Side-chain changes in a minibinder against a MerR family regulator

A phenylalanine on a loop is the most distinctive residue of the site considered here, on a MerR family transcriptional regulator from Bacteroidota. It borders a largely helical surface of methionine, leucine, valine and isoleucine, with charged residues along the rim. Nothing here is measured: every structure and every effect on binding is a computed prediction.

Target sequence: MRIGEVAKITGVTKDTIRLYEKMGLIKEASRPFEYNNYKDYNTDHVETIKMIIVMKELGLTLKECKEVIDSIESNKFDKEYQKDFIKKKMKEIDDKIYHLSQLKETLKDYLDYTCSHHKVV

Starting binder, 91 residues: DDEDEDEEEEEEEAEDDDDDDDDDDDEARRLMRLADILMDFAKRAAKNGKKGRIRVYAFFLRLMFALLKKLNGHDARRFINRVESFLRRLQ

This is the structural model for those sequences.
Amino acid sequence: MRIGEVAKITGVTKDTIRLYEKMGLIKEASRPFEYNNYKDYNTDHVETIKMIIVMKELGLTLKECKEVIDSIESNKFDKEYQKDFIKKKMKEIDDKIYHLSQLKETLKDYLDYTCSHHKVV
Amino acid sequence: DDEDEDEEEEEEEAEDDDDDDDDDDDEARRLMRLADILMDFAKRAAKNGKKGRIRVYAFFLRLMFALLKKLNGHDARRFINRVESFLRRLQ
């Protein structure tokens, strides 16, 4: 099937599909004709893209999606891997919470400073 | 400034912030659709003997099951029972 049909079925853009190919998240599409740039995608491409969509909706980055996809091929997604995966994700979430809290505090300090200096002048 | 707020509201708030109860129901329905996709993938993987894929799909299904239990949506309880039964059959 053509890239436009894949985009319609999966709901992602053509540029997203090309990015996933480049990153190795999906296998390179076949080129059945040498005289044009037509790429032929199959149902395995569509299924893998749909899996990536679900993983992203659950908060995974594309790097994490690639790690999961690679773990399927190597059959390494066991209970120990799952535990470590969750711990790493929790750490990333904790780091984001910390940075957002610091940003909020900075904005609060800025607001308090500008209000105080406005009144003094 | 109103144009930027209208565009942002149209893309985001007009769909999500109309009502808090509606937002929870929409999120639960979205999560239920995603879980249905995972269950379908797990069924195909089981038929094809792809144990690695089954483990991944089951892992994410368990995460979605836990999330759906927190979202008190009207349709979620019946669906949660369906997911729980499915996960038991995968073991």

The binder has a long acidic leader followed by helices. Its first helix lies against target E47, K50, V54 and E57, while its second covers the nonpolar surface from target L58 to the loop phenylalanine, F77. All changes refer to the binder and are made in the parent sequence, the best design up to that point.

Should R30N, L38W, G52W and V56W be made together, recognition of the target is predicted to deteriorate sharply. In the first helix, N30 gives up the salt bridge to target E57, and W38 adds target M51 to the existing contact with V54. In the second, W52 only grazes target I72, while W56 keeps I72 but exchanges V68 and F77 for M51 and I69. Tryptophan may be too large for the space that valine fills, although no change is tested alone.

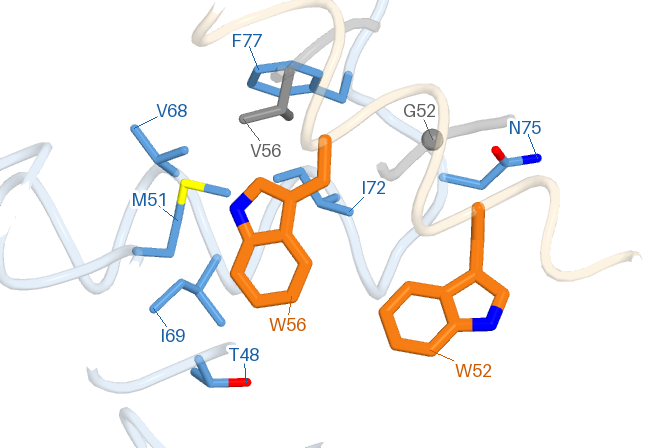
V56W and G52W near target M51, V68, I69, I72 and F77, with old side chains in gray, new ones in orange and target residues in blue. Each close-up shows one of several predicted models, with close polar atoms joined by dashes; the discussion ignores those that don't recur across predictions.

For predicted binding, the combination of I37V, F41Y, V56I and F60Y is neutral. I56 retains target V68, I72 and F77, and Y60 retains target M55, L58 and L60 while trading V68 for F85. Y41 moves from target E47 toward V54, which the shortened V37 now hardly reaches. The salt bridge from binder R30 also lapses. These conservative replacements appear to preserve enough packing, but the parent is kept.

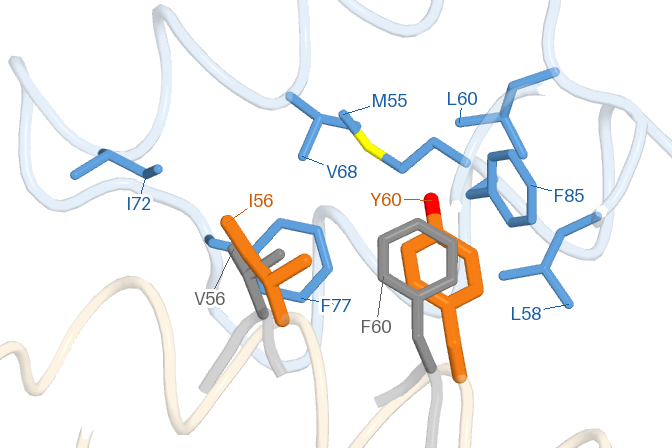
F60Y and V56I with target M55, L58, L60, V68, I72, F77 and F85.

R53P, V56E, F59E and M64Y, when placed in the parent sequence, shift predicted binding very unfavorably. The variant cannot be placed reliably on the target, so its contacts are unknown. All four changes fall in the second helix, which proline could distort. The glutamates put charge where V56 and F59 meet largely nonpolar groups, including target F77, and tyrosine adds bulk where M64 meets target L58. Any of these could contribute.

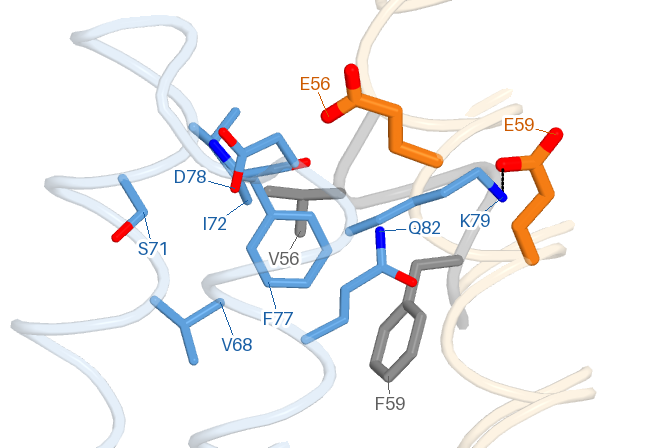
F59E and V56E with target V68, I72, F77, D78 and Q82.

I37V, R44K, F59I and F60V together leave a much weaker predicted binder, again with no dependable bound structure. I37V is tolerated in the second variant, and R44K keeps the positive charge that pairs with target E47. Suspicion therefore falls on the loss of two aromatic rings: F59 lies against target F77, Q82, F85 and I86, and F60 against target M55, L58, L60 and V68.

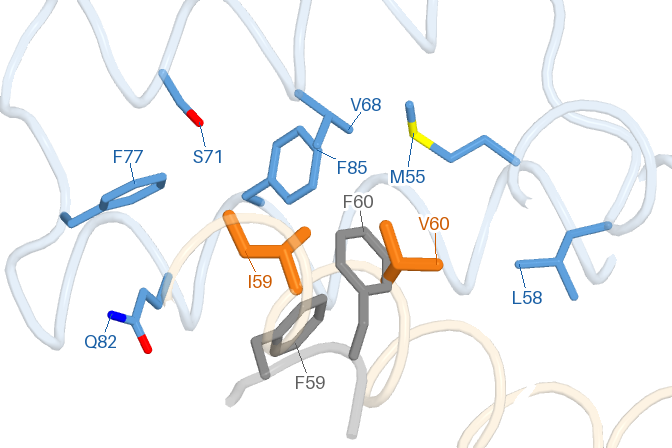
F59I and F60V with target M55, L58, V68, F77, Q82 and F85.

The binder bearing R55A, V56I, F59L and F60I is expected to stick far worse than the parent. Its position on the target is uncertain. Alanine shortens a side chain that rests on target F77, and V56I has already been accommodated. As in the preceding variant, both phenylalanines become aliphatic, suggesting that hydrophobicity alone is insufficient at one or both positions.

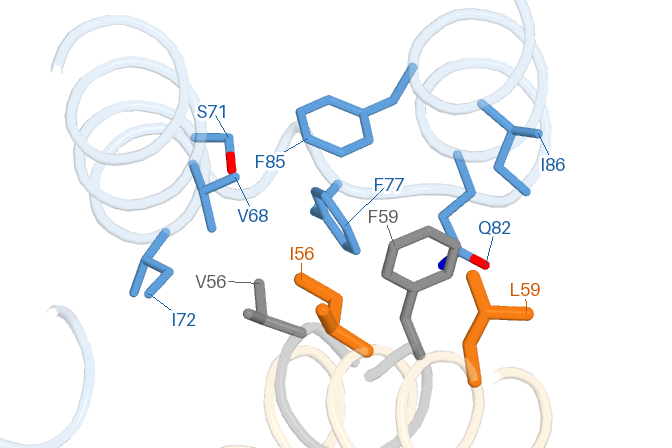
F59L and V56I, laid onto the parent's pose, with target V68, I72, F77, F85 and I86.

Swapped into the parent sequence alone, F59I severely impairs predicted binding. No reliable complex emerges. A short, branched isoleucine probably cannot span target F77, Q82, F85 and I86 as the flat ring does, nor supply the same aromatic packing. This change is enough to account for the fourth variant, and the loss of F59 may also underlie the third and fifth.

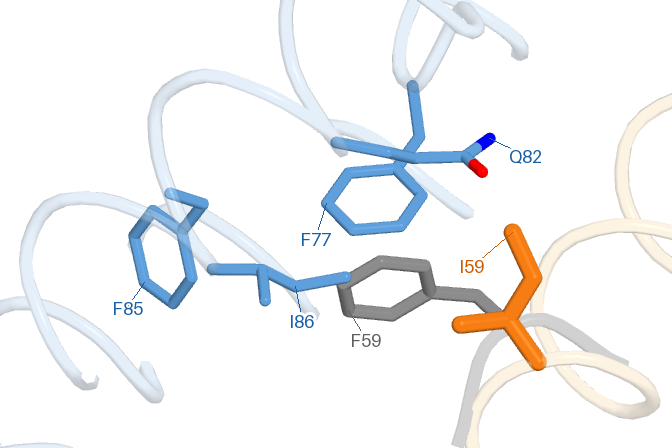
F59I with target F77, Q82, F85 and I86.

Should I37A, F41K, R44E and G52N be made, modelled recognition continues essentially unaltered. A37 loses target V54, E44 loses the salt bridge to target E47, and K41 brings a like charge near target K50. However, the binder shifts: N52 settles against target I72, L38 reaches target L58, and R53 meets target E47 and M51. The gains may offset the losses, and this part of the first helix seems adaptable. The parent is retained.

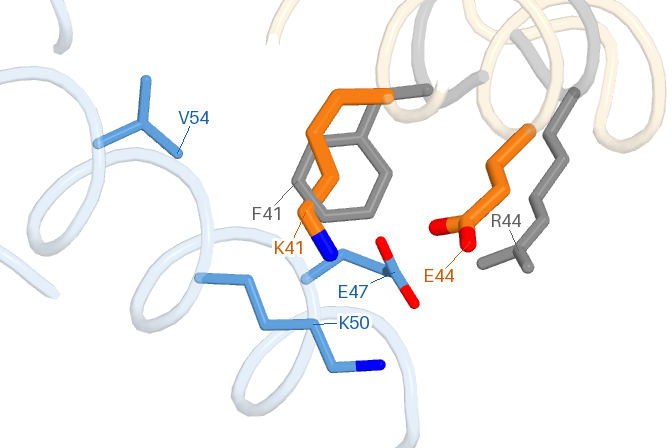
F41K and R44E, with the old binder laid onto the new pose, beside target E47, K50 and V54.

For predicted binding, R53K is beneficial. Arginine at this second-helix position packs against target I72, and lysine keeps that contact while forming a salt bridge with target E47. Binder Y57 also gains a hydrogen bond to E47, and binder L38 and F60 both reach target M51. Since the charge is unchanged, the slimmer lysine presumably fits better and lets its neighbors close in. This variant becomes the parent sequence.

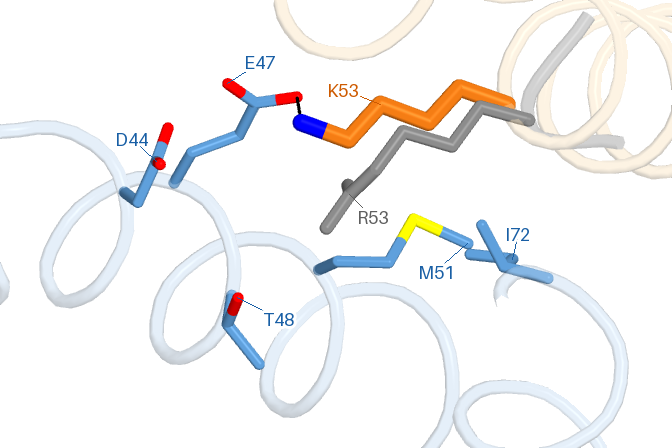
R53K with target D44, E47, T48, M51 and I72.

E12V, E27R, L34H and I37L, when placed in the parent sequence, shift predicted binding favorably. In the first helix, H34 packs on target V54 and E57 as leucine does, and L37 moves from target V54 to K50, whose long carbon chain offers a nonpolar surface. Positions 12 and 27 have no persistent contact before or after. The contacts do not clearly explain the gain, and all four changes are carried forward.

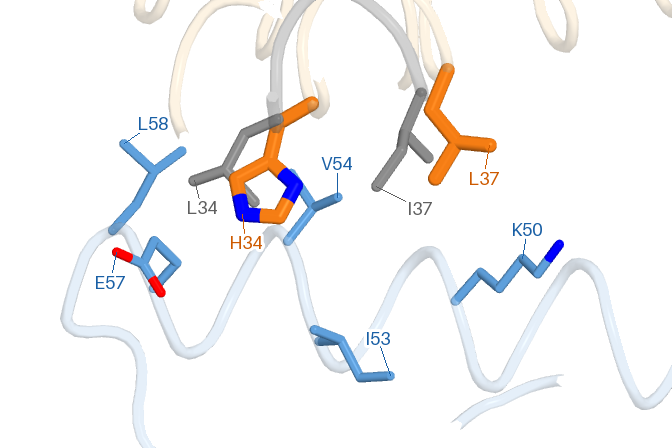
L34H and I37L with target K50, I53, V54, E57 and L58.

E8Q leaves an equally good binder by prediction. It removes one negative charge from the leader, where neither glutamate nor glutamine holds a contact with the target. The change is not adopted.

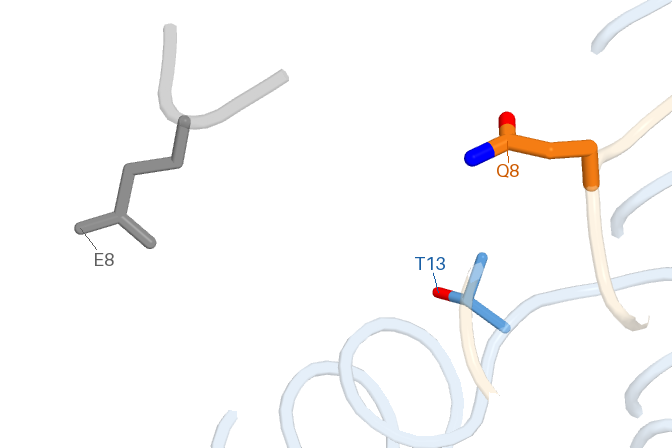
E8Q, with the old binder laid onto the new pose, and target T13.

The binder bearing R55A is predicted to stick about as well as the parent. The pose shifts, and alanine still touches target F77 from the second helix. The long side chain and its charge thus appear dispensable, making R55A an unlikely cause of the fifth variant's loss. The parent keeps R55.

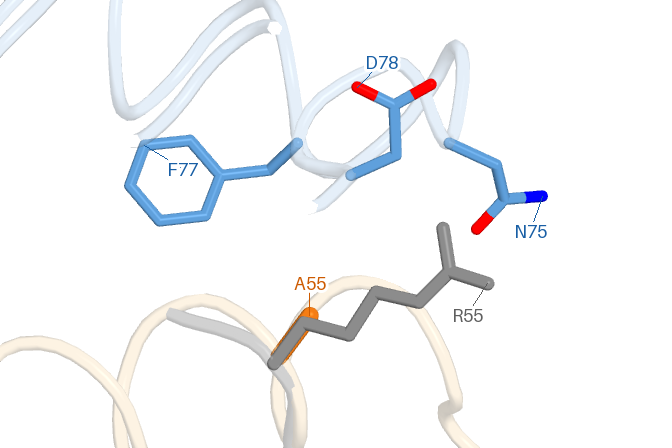
R55A with target N75, F77 and D78.

Swapped into the parent sequence, E7L, E10Q, E13L and K51M do not appreciably alter predicted binding. The first three lie in the leader, where only a faint contact between E13 and target K56 is lost. M51, in the binder's second helix, brushes target N75 just as lysine does. The pose moves, but these residues remain peripheral and none is carried forward.

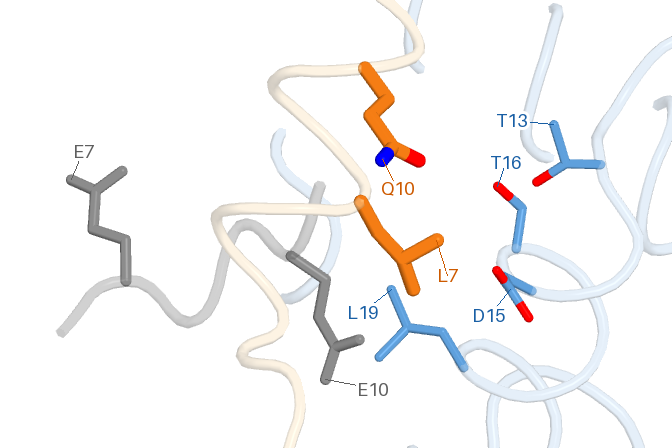
E7L and E10Q, with the old binder laid onto the new pose, and target T13, D15, T16 and L19.

Should D17G, R30Q, G52Q and M64I be made, recognition is predicted to improve. Whereas G52 scarcely meets the target, Q52 packs on target I72 and N75 and hydrogen-bonds to the backbone of F77. Q30 replaces the salt bridge to target E57 with a hydrogen bond, and in the shifted pose binder H34 also bonds to E57. I64 keeps target L58, and position 17 stays out of contact. Glutamine's reach to the loop backbone is a plausible source of the gain, but it is not isolated. This variant becomes the parent sequence.

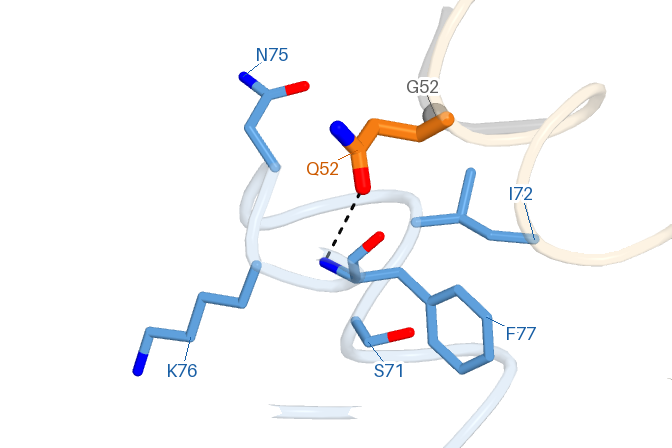
G52Q with target S71, I72, N75, K76 and F77.

For predicted binding, the set D16G, D36E, R55E and R77K is neutral. Binder positions 16, 36 and 77 make no lasting contact. E55 still rests on target F77 despite the reversed charge, consistent with the alanine result, and binder Q52 adds a hydrogen bond to the backbone of target K76 without evident benefit. The parent stands.

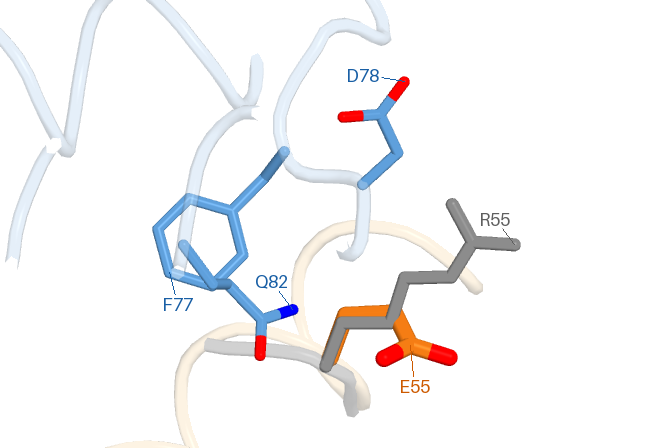
R55E with target F77, D78 and Q82.

F41Y, Q52M, K53N and F60Y, when placed in the parent sequence, shift predicted binding strongly for the worse. No trustworthy pose is obtained. Methionine cannot reproduce the side-chain hydrogen bond from Q52 to the target loop, and asparagine lacks the charge that pairs K53 with target E47. Both tyrosines are tolerated in the second variant, which points toward positions 52 and 53. However, F60 now also touches target M51, and an added hydroxyl may fit less easily.

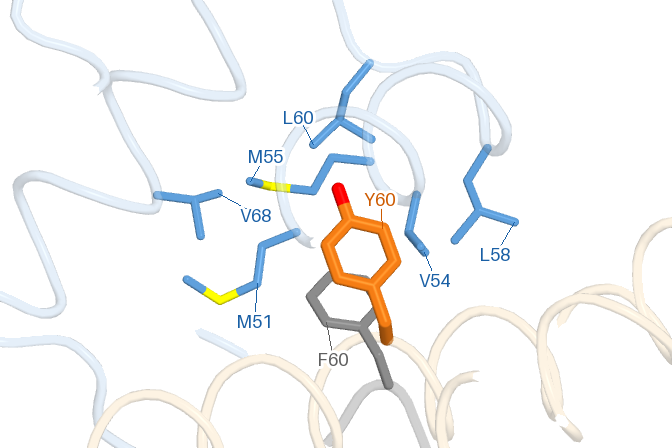
F60Y with target M51, V54, M55, L58, L60 and V68.

D4S leaves the binder about as good as the parent in the model. Neither aspartate nor serine engages the target from this position near the start of the leader, and the change is not kept.

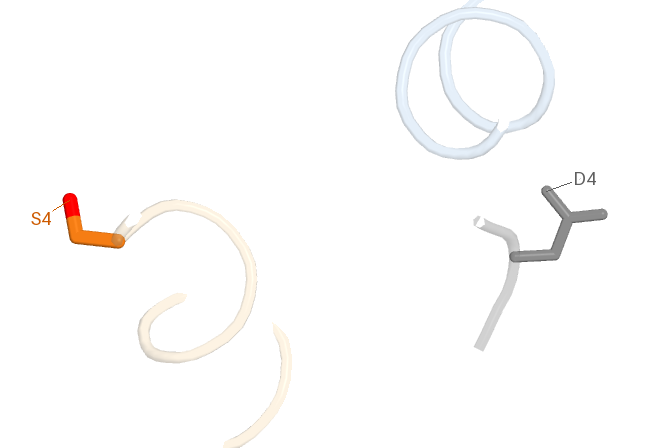
D4S, with the old binder laid onto the new pose and no target residue close enough to be drawn.

The best design is therefore the thirteenth variant, carrying E12V, D17G, E27R, R30Q, L34H, I37L, G52Q, R53K and M64I. It is predicted to bind far better than the starting design, with a confidently modelled interface in which binder R27 also hydrogen-bonds to the backbone of target E57.

Final sequence: DDEDEDEEEEEVEAEDGDDDDDDDDDRARQLMRHADLLMDFAKRAAKNGKKQKIRVYAFFLRLIFALLKKLNGHDARRFINRVESFLRRLQ

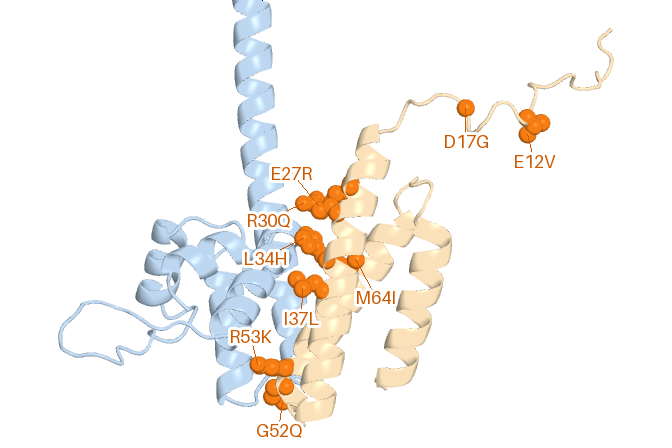
The whole final complex, with the target in pale blue, the binder in pale orange and side chains that differ from the start as orange spheres.

The predictions favor a binder whose second helix carries the interface. Phenylalanine at 59, against target F77, Q82, F85 and I86, is the clearest requirement. Beside it, the favored design has an aromatic ring at 60 over the target's methionine and leucine patch, a compact branched residue at 56 against target V68 and I72, and an aliphatic residue at 64 on target L58. At the edges, lysine at 53 is preferred to arginine and pairs with target E47, supported by binder Y57. Glutamine at 52, reaching the target loop backbone, and hydrogen-bond donors at 27, 30 and 34, facing target E57, accompany the gains without being individually established. Position 55 is permissive, and changes confined to the leader offer no predicted benefit. The predictions argue most directly against giving up the ring at 59. On the evidence of combined changes, they also disfavor tryptophan or glutamate at 56, proline in the second helix, and losing the polar contacts at 52 and 53 together.